The target was TNF receptor-associated factor 5-like, from Dysidea avara.

Target sequence: MEQINTLMVVLHQTAGRTSHTSGAVSTISVAQWWTKLTGFNESKRDQIEWYSGPFCSHDNGYKMCLRVDPDGIVDGVGTHLSAFLYLMKGPHDDELTWPLRGKFEVKLLNQISDCEHRSVTVAYNDLTSDSAAGRVAVGDKSSRGRGHPLFISHKDLCMVTPTCQYLKDDCVFLQVSKLQT

Starting minibinder sequence: SILEFIEEVRRIIESGKIEPRNYRIRLRFRSKDGREVTYHPQFYIEDDPIILRSFLRELIRIDEEHLA

The predicted pose of the binder on its target:
């Protein structure tokens, strides 16, 4: 409780000290989501996909989730971990622009140091199908994801060196970031 | 200041006493060229120093890239 209150007080003070911006506001927007996948070996053995909890692409933005297939899908089956972003039906969809455009980074964290993280860019552009980038009308999430079947090989994923380990204690850590473009 | 916030996060990490909960935080900073920087980190903390260390690194990067 005390540490939560301290963190919230510091955040409030920082945000509250920002003065009003007059006229048209030019802003830099950074949004990031961290998540932990547990039970990796069981999911890989049973070829079970994992979905993150929902997150927002930015403040009042698109609702999304991350799909990870520990044993891979498509070209990655049995050799790679695959990762895909999915759009979800979100509370701000009426105010958002469709289809989604922009770039995201999906990063697998090195658990040993702050170096050697593994990442890919997921781009939503004119070549992205409406089934992956369009507003979700049926169900809870888009019918197609956007991502990488060959995100990281099992060989690299399971590597342990003095400075790098991605899979540790049956867990991996992932970060999704909205990139500025 | 963001430097005071960075030091508080560092102290919390070193303490090892963090209540598990879902954090959705909105931070607003002023860049050195006068633009507003809005940062929206989202995470769940549960004895996961990996997430907190990564979050601290990103705060430092934002300071260096936009605020310093």

Nothing here was measured; all structures and effects on binding are computed predictions.

T38S and H66Y, when placed in the starting binder, shifted predicted binding favorably. In the binder's second strand, S38 kept the backbone hydrogen bonds that T38 had made to target I28 and V30, which need no side-chain methyl. In the second helix, Y66 lay against target I28 as the histidine had, and the longer side chain added a hydrogen bond to target Q180. The pose moved, and binder R53 lost its hydrogen bond to the backbone of target Q111. The new bond from Y66 may have helped, but neither substitution was tested alone. This mutant became the parent sequence.

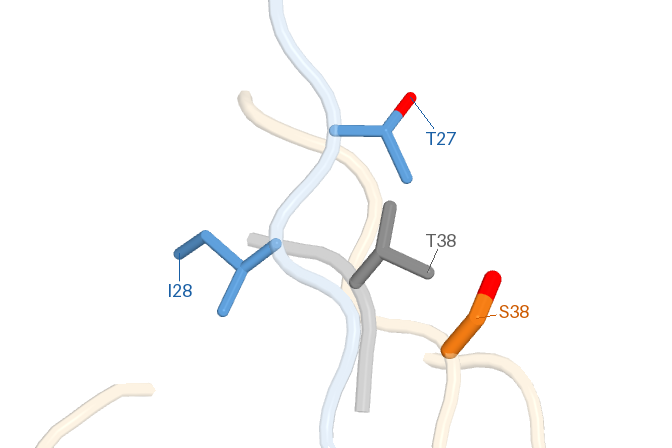
Binder T38S beside target T27 and I28, with the old side chain in gray, the new one in orange and target residues in blue. Each close-up shows one of several predicted models, with close polar atoms joined by dashes; the text follows the consensus of the predictions, so the two can differ.

With R26K and E58K, the binder was predicted to bind much less readily, and no reliable complex emerged. In the parent, R26 in the first strand formed a salt bridge with target D59, while E58 in the second helix hydrogen-bonded to target Q32 and rested against Q32 and W34. Lysine preserved the charge at 26 but reversed it at 58, making E58K the likelier cause. The parent sequence was kept.

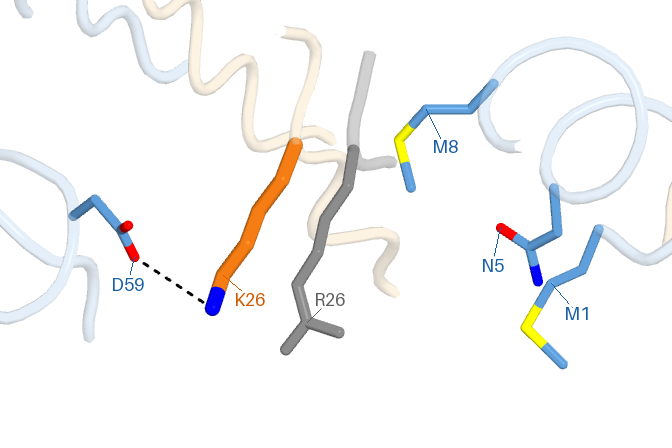
Binder R26K with target M1, N5, M8 and D59.

The predicted effect of F5A with I51F was strongly unfavorable, and the mutant was dropped. F5, in the binder's first helix, had contacted target L7, and I51, in the second, had nestled against target W34, T35 and F173. Alanine could have left a hydrophobic gap and phenylalanine could have crowded a site suited to isoleucine, but there was no dependable pose in which to check either idea.

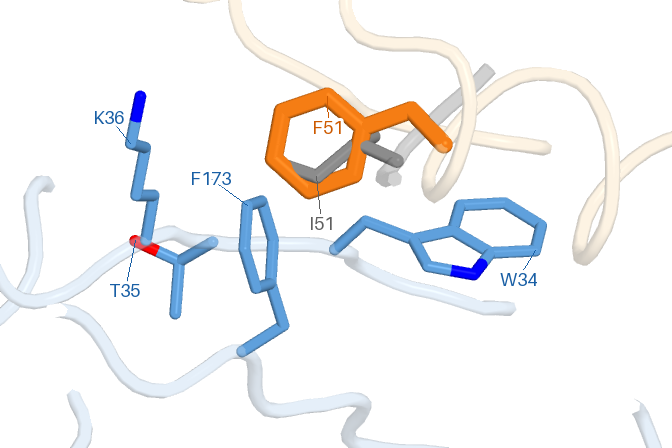
Binder I51F with target W34, T35, K36 and F173.

When R26K and E58M were introduced, the modelled complex was weaker. K26 still formed the salt bridge with target D59. M58 lay against target V30 and Q32, but gave up the glutamate's hydrogen bond to Q32 and its contact with W34. The binder also shifted, gaining a hydrogen bond from its S54 to target Q175 while its F5 left target L7 and its R35 left target S26 and I28. The surviving salt bridge pointed to position 58 as the more probable source of the loss. The parent sequence stayed.

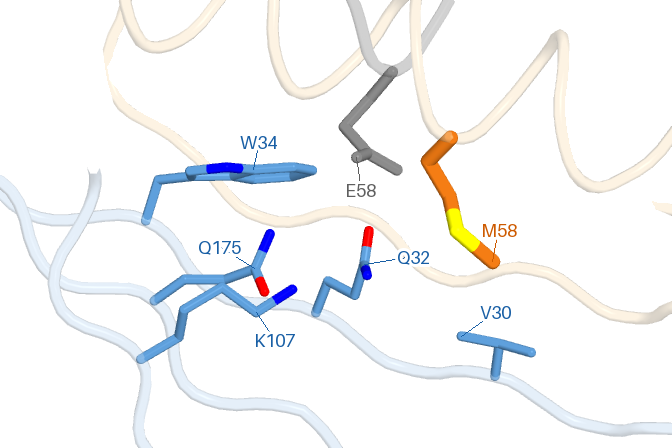
Binder E58M with target V30, Q32, W34, K107 and Q175.

With R28Y and E58N applied, the interaction was expected to weaken, so neither was retained. Position 28, in the binder's first strand, only grazed the target, at L11 as arginine and at H12 and D59 as tyrosine. N58 kept the hydrogen bond to target Q32 and the contacts with Q32 and W34, so these alone were not enough. The pose moved, binder F5 and R35 again lost contacts, and binder R61 came close to the like-charged target K107. Glutamate's negative charge may have been useful near K107, since lysine, methionine and asparagine all lacked it.

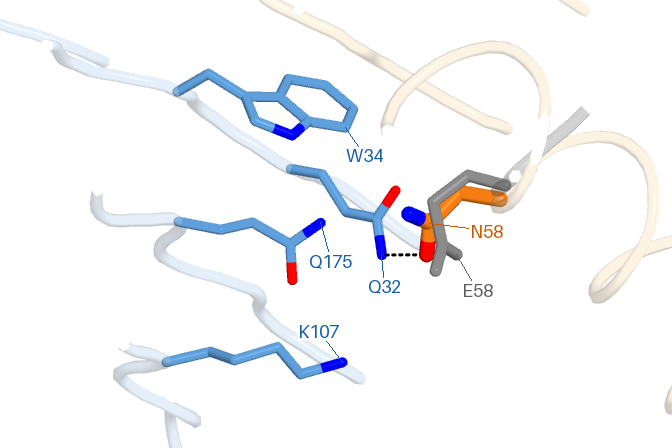
Binder E58N with target Q32, W34, K107 and Q175.

E36D and R61P in the binder were expected to lower affinity sharply, and the mutant could not be placed on the target with confidence. E36, in the second strand, had paired through its backbone with target I28, and R61 had only brushed target V30 and Q32. Proline at 61 may have disrupted the second helix, and aspartate is less suited to strands than glutamate, so either could have acted through the fold. Both were discarded.

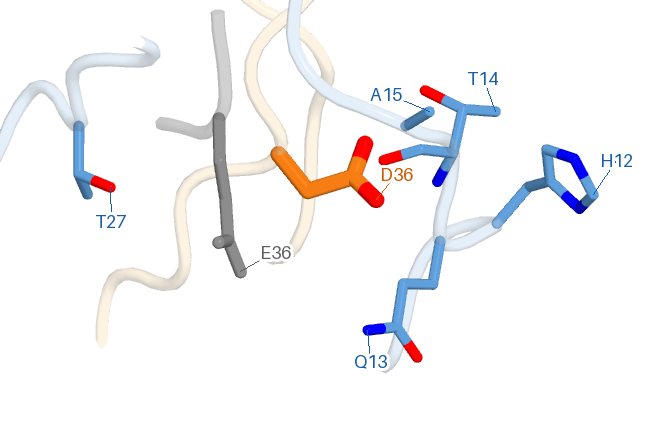
Binder E36D, laid onto the parent's pose, with target H12, Q13, T14, A15 and T27.

R26V and D48V, placed in the parent sequence, shifted predicted binding far in the unfavorable direction and left no trustworthy pose. Binder R26 had formed a salt bridge with target D59, and D48, in the loop before the second helix, had formed one with target K36 while touching F173. Valine could make neither charge pair, a plausible reason for the loss. The parent was unchanged.

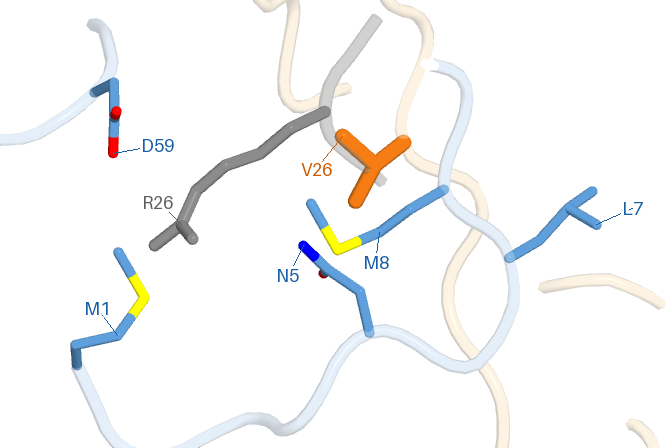
Binder R26V, laid onto the parent's pose, with target M1, N5, L7, M8 and D59.

Carrying Y23F and S54G, the binder was predicted to engage the target far less readily, with no well-defined complex, and the pair was set aside. Y23, in the first strand, had made no lasting contact with the target. S54, in the second helix, had sat against target W34 and hydrogen-bonded to it. Glycine removes that hydroxyl and tends to loosen helices, so S54G was the stronger suspect.

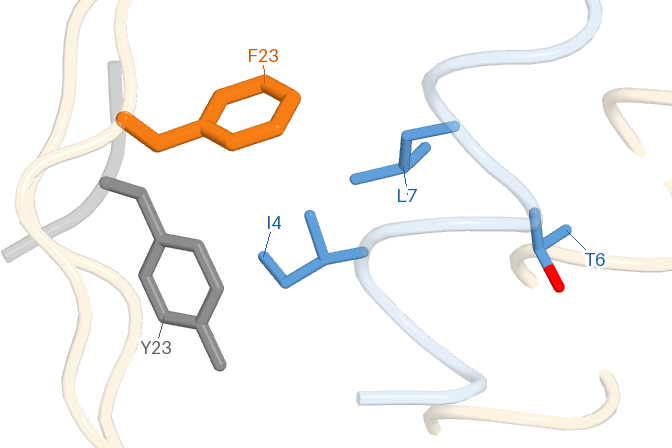
Binder Y23F with target I4, T6 and L7.

For R24L with I50H, the computed effect on binding was highly unfavorable, and the binder's position was uncertain. R24, in the first strand, had scarcely reached target N5, whereas I50, in the second helix, had leaned on target Q111 and F173. A polar histidine probably suited the ring of F173 less well than isoleucine did, though R24L may also have contributed. Neither substitution was kept.

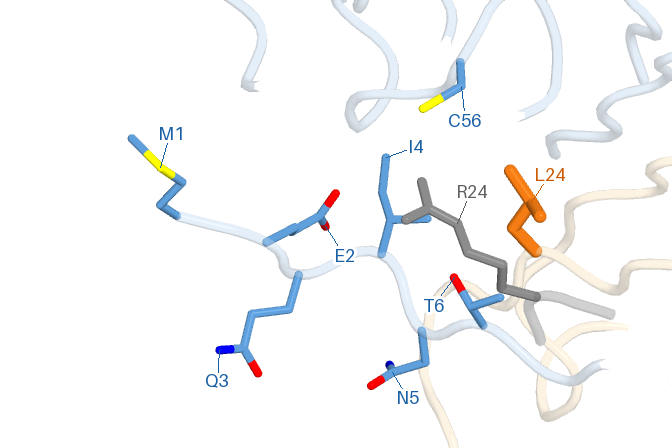
Binder R24L with target M1, E2, Q3, I4, N5, T6 and C56.

When H40F and P41F were introduced into the second strand, the predicted complex was tighter. F40 kept the histidine's backbone hydrogen bonds to target V30 and Q32 and its contacts with A31 and D59, and also reached H58. F41 lay against target Q32 as well as W34, where proline had met only W34. Binder Y39 lost its contact and hydrogen bond with target Q32. The two rings probably covered more of the target's surface, and removing proline may have made the strand more regular, but their shares could not be separated. This mutant became the parent sequence.

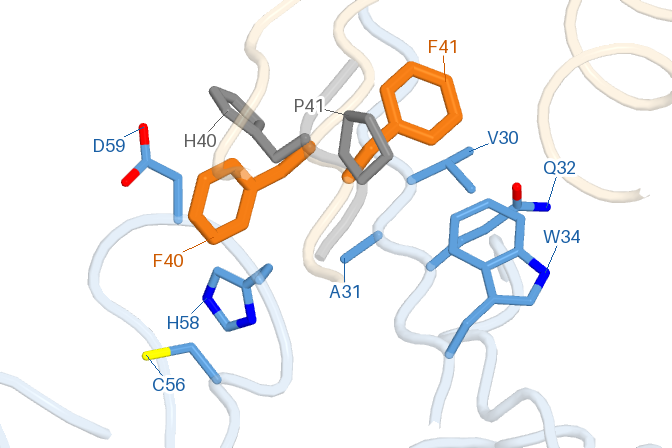
Binder H40F and P41F with target V30, A31, Q32, W34, C56, H58 and D59.

With P20K and G34N applied, binding was expected to strengthen. Position 20, in a binder loop, had no persistent target contact as either residue. Position 34, in the second strand, skimmed target V25 as glycine and both T18 and V25 as asparagine. Such faint contacts did not explain the gain. Both substitutions were carried into the parent sequence.

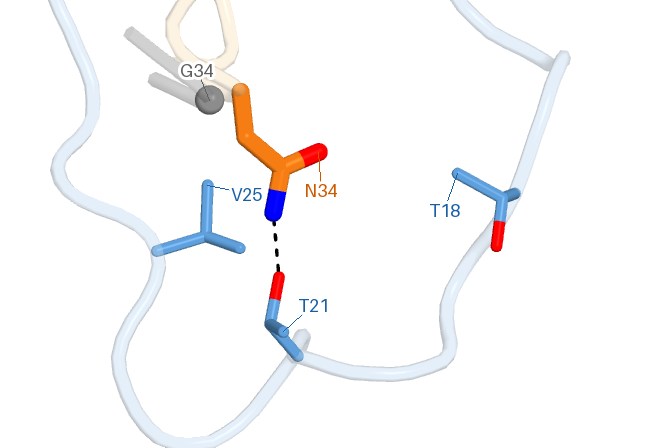
Binder G34N with target T18, T21 and V25.

N22P and R57S were expected to reduce affinity greatly, and were not adopted. Position 22, in the binder's first strand, had no stable target contact before or after. In the second helix, S57 still touched target D114, but a hydrogen bond replaced the arginine's salt bridge, and the pose shifted. Either the lost charge pair or a proline in the strand could have been responsible.

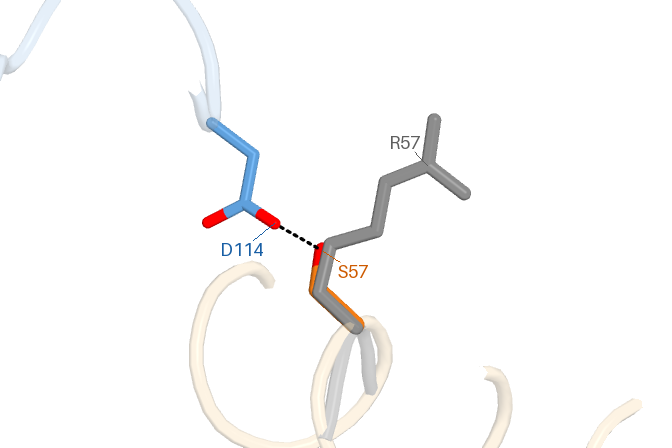
Binder R57S with target D114.

Placing N22P and E65K in the parent sequence gave a large unfavorable shift in predicted binding. Position 65, in the second helix, stayed clear of the target with either charge. P22 now touched target Q3 and I4 and made a backbone hydrogen bond with N5, and binder F5, R24 and I25 gained contacts with the same N-terminal stretch. These added contacts did not account for the decline. N22P was common to this mutant and the previous one, which cast suspicion on it without isolating it. The parent was retained.

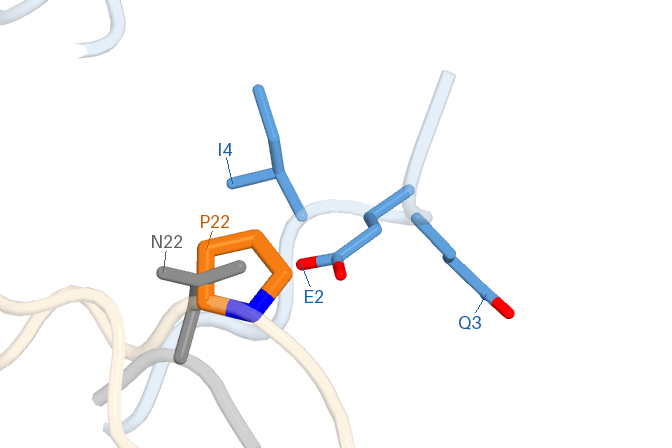
Binder N22P with target E2, Q3 and I4.

Given F40D and I51F, the binder was predicted to bind far less readily and had no credible pose, so the parent stood. Aspartate at 40 removed the ring that had lain against target A31, H58 and D59, and would have put a negative charge beside D59. I51F, at the site formed by target W34, T35 and F173, had also been part of an earlier mutant that lost its pose. Both substitutions may have been harmful.

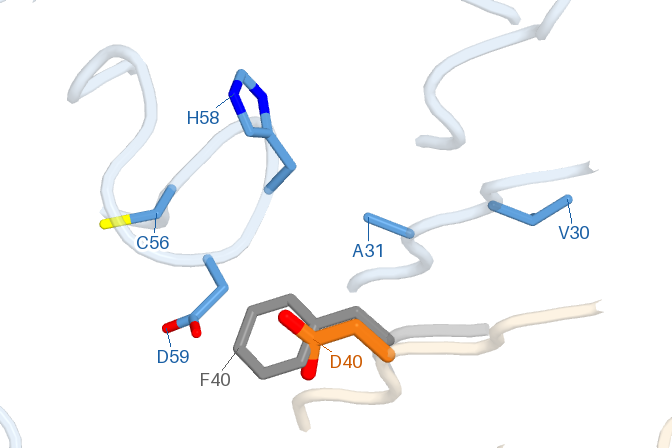
Binder F40D with target V30, A31, C56, H58 and D59.

The modelled effect of F29L with S54R was markedly unfavorable, and the mutant was rejected. L29, in the first strand, touched target L11, where F29 had lacked a consistent contact. R54 stayed against target W34, reached L109, formed a salt bridge with D114 and hydrogen-bonded to H117 and Q175. However, it lost the serine's hydrogen bond to W34 and approached the positive target K107. Glycine had also lacked that hydroxyl, suggesting that it mattered, although F29L could have disturbed the binder's own packing.

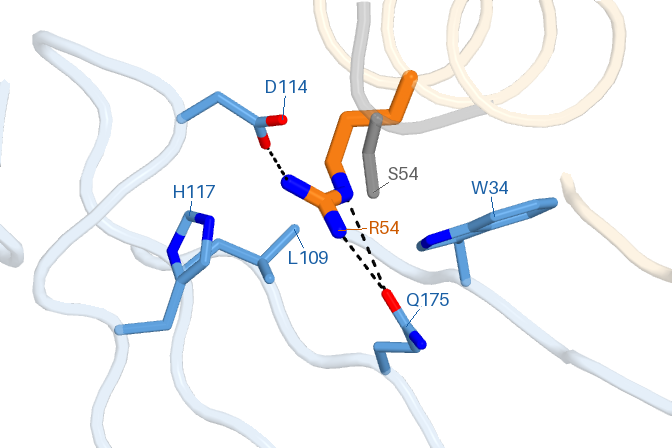
Binder S54R with target W34, L109, D114, H117 and Q175.

The best design combined P20K, G34N, T38S, H40F, P41F and H66Y. Its predicted binding was far better than that of the starting binder, and its interface was modelled with confidence.

Final sequence: SILEFIEEVRRIIESGKIEKRNYRIRLRFRSKDNREVSYFFQFYIEDDPIILRSFLRELIRIDEEYLA

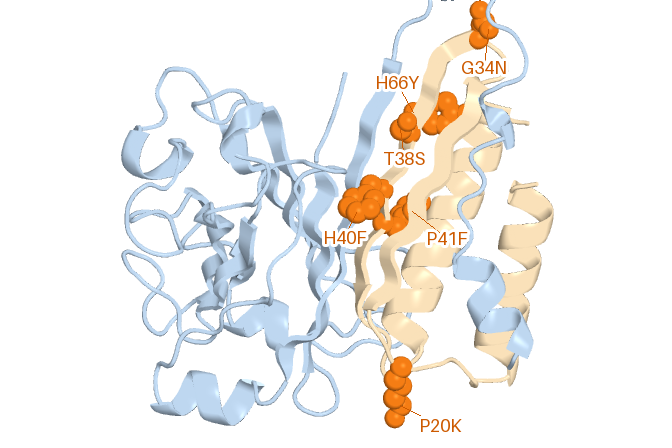
The final complex, with the target in pale blue, the binder in pale orange and side chains that differ from the start as orange spheres.

Overall, the predictions favored a binder strand that paired through positions 36, 38, 40 and 42 with the target backbone from S26 to W34, with aromatic rings at 40 and 41. They favored hydrophobic cover for target W34 from binder F41, F43, I51 and F55, isoleucines at 50 and 51 against target F173, and tyrosine at 66 beside target I28. The preferred polar side chains on the binder were a small hydroxyl at 54 for target W34, glutamate at 58 for target Q32, positive charges at 26 and 57 for target D59 and D114, and aspartate at 48 for target K36.

The predictions disfavored mutants that removed those charges, put an acid at binder position 40, enlarged 51, replaced S54, or introduced proline at 22 or 61. Because substitutions were always made in pairs, each preference at a single position remained an inference.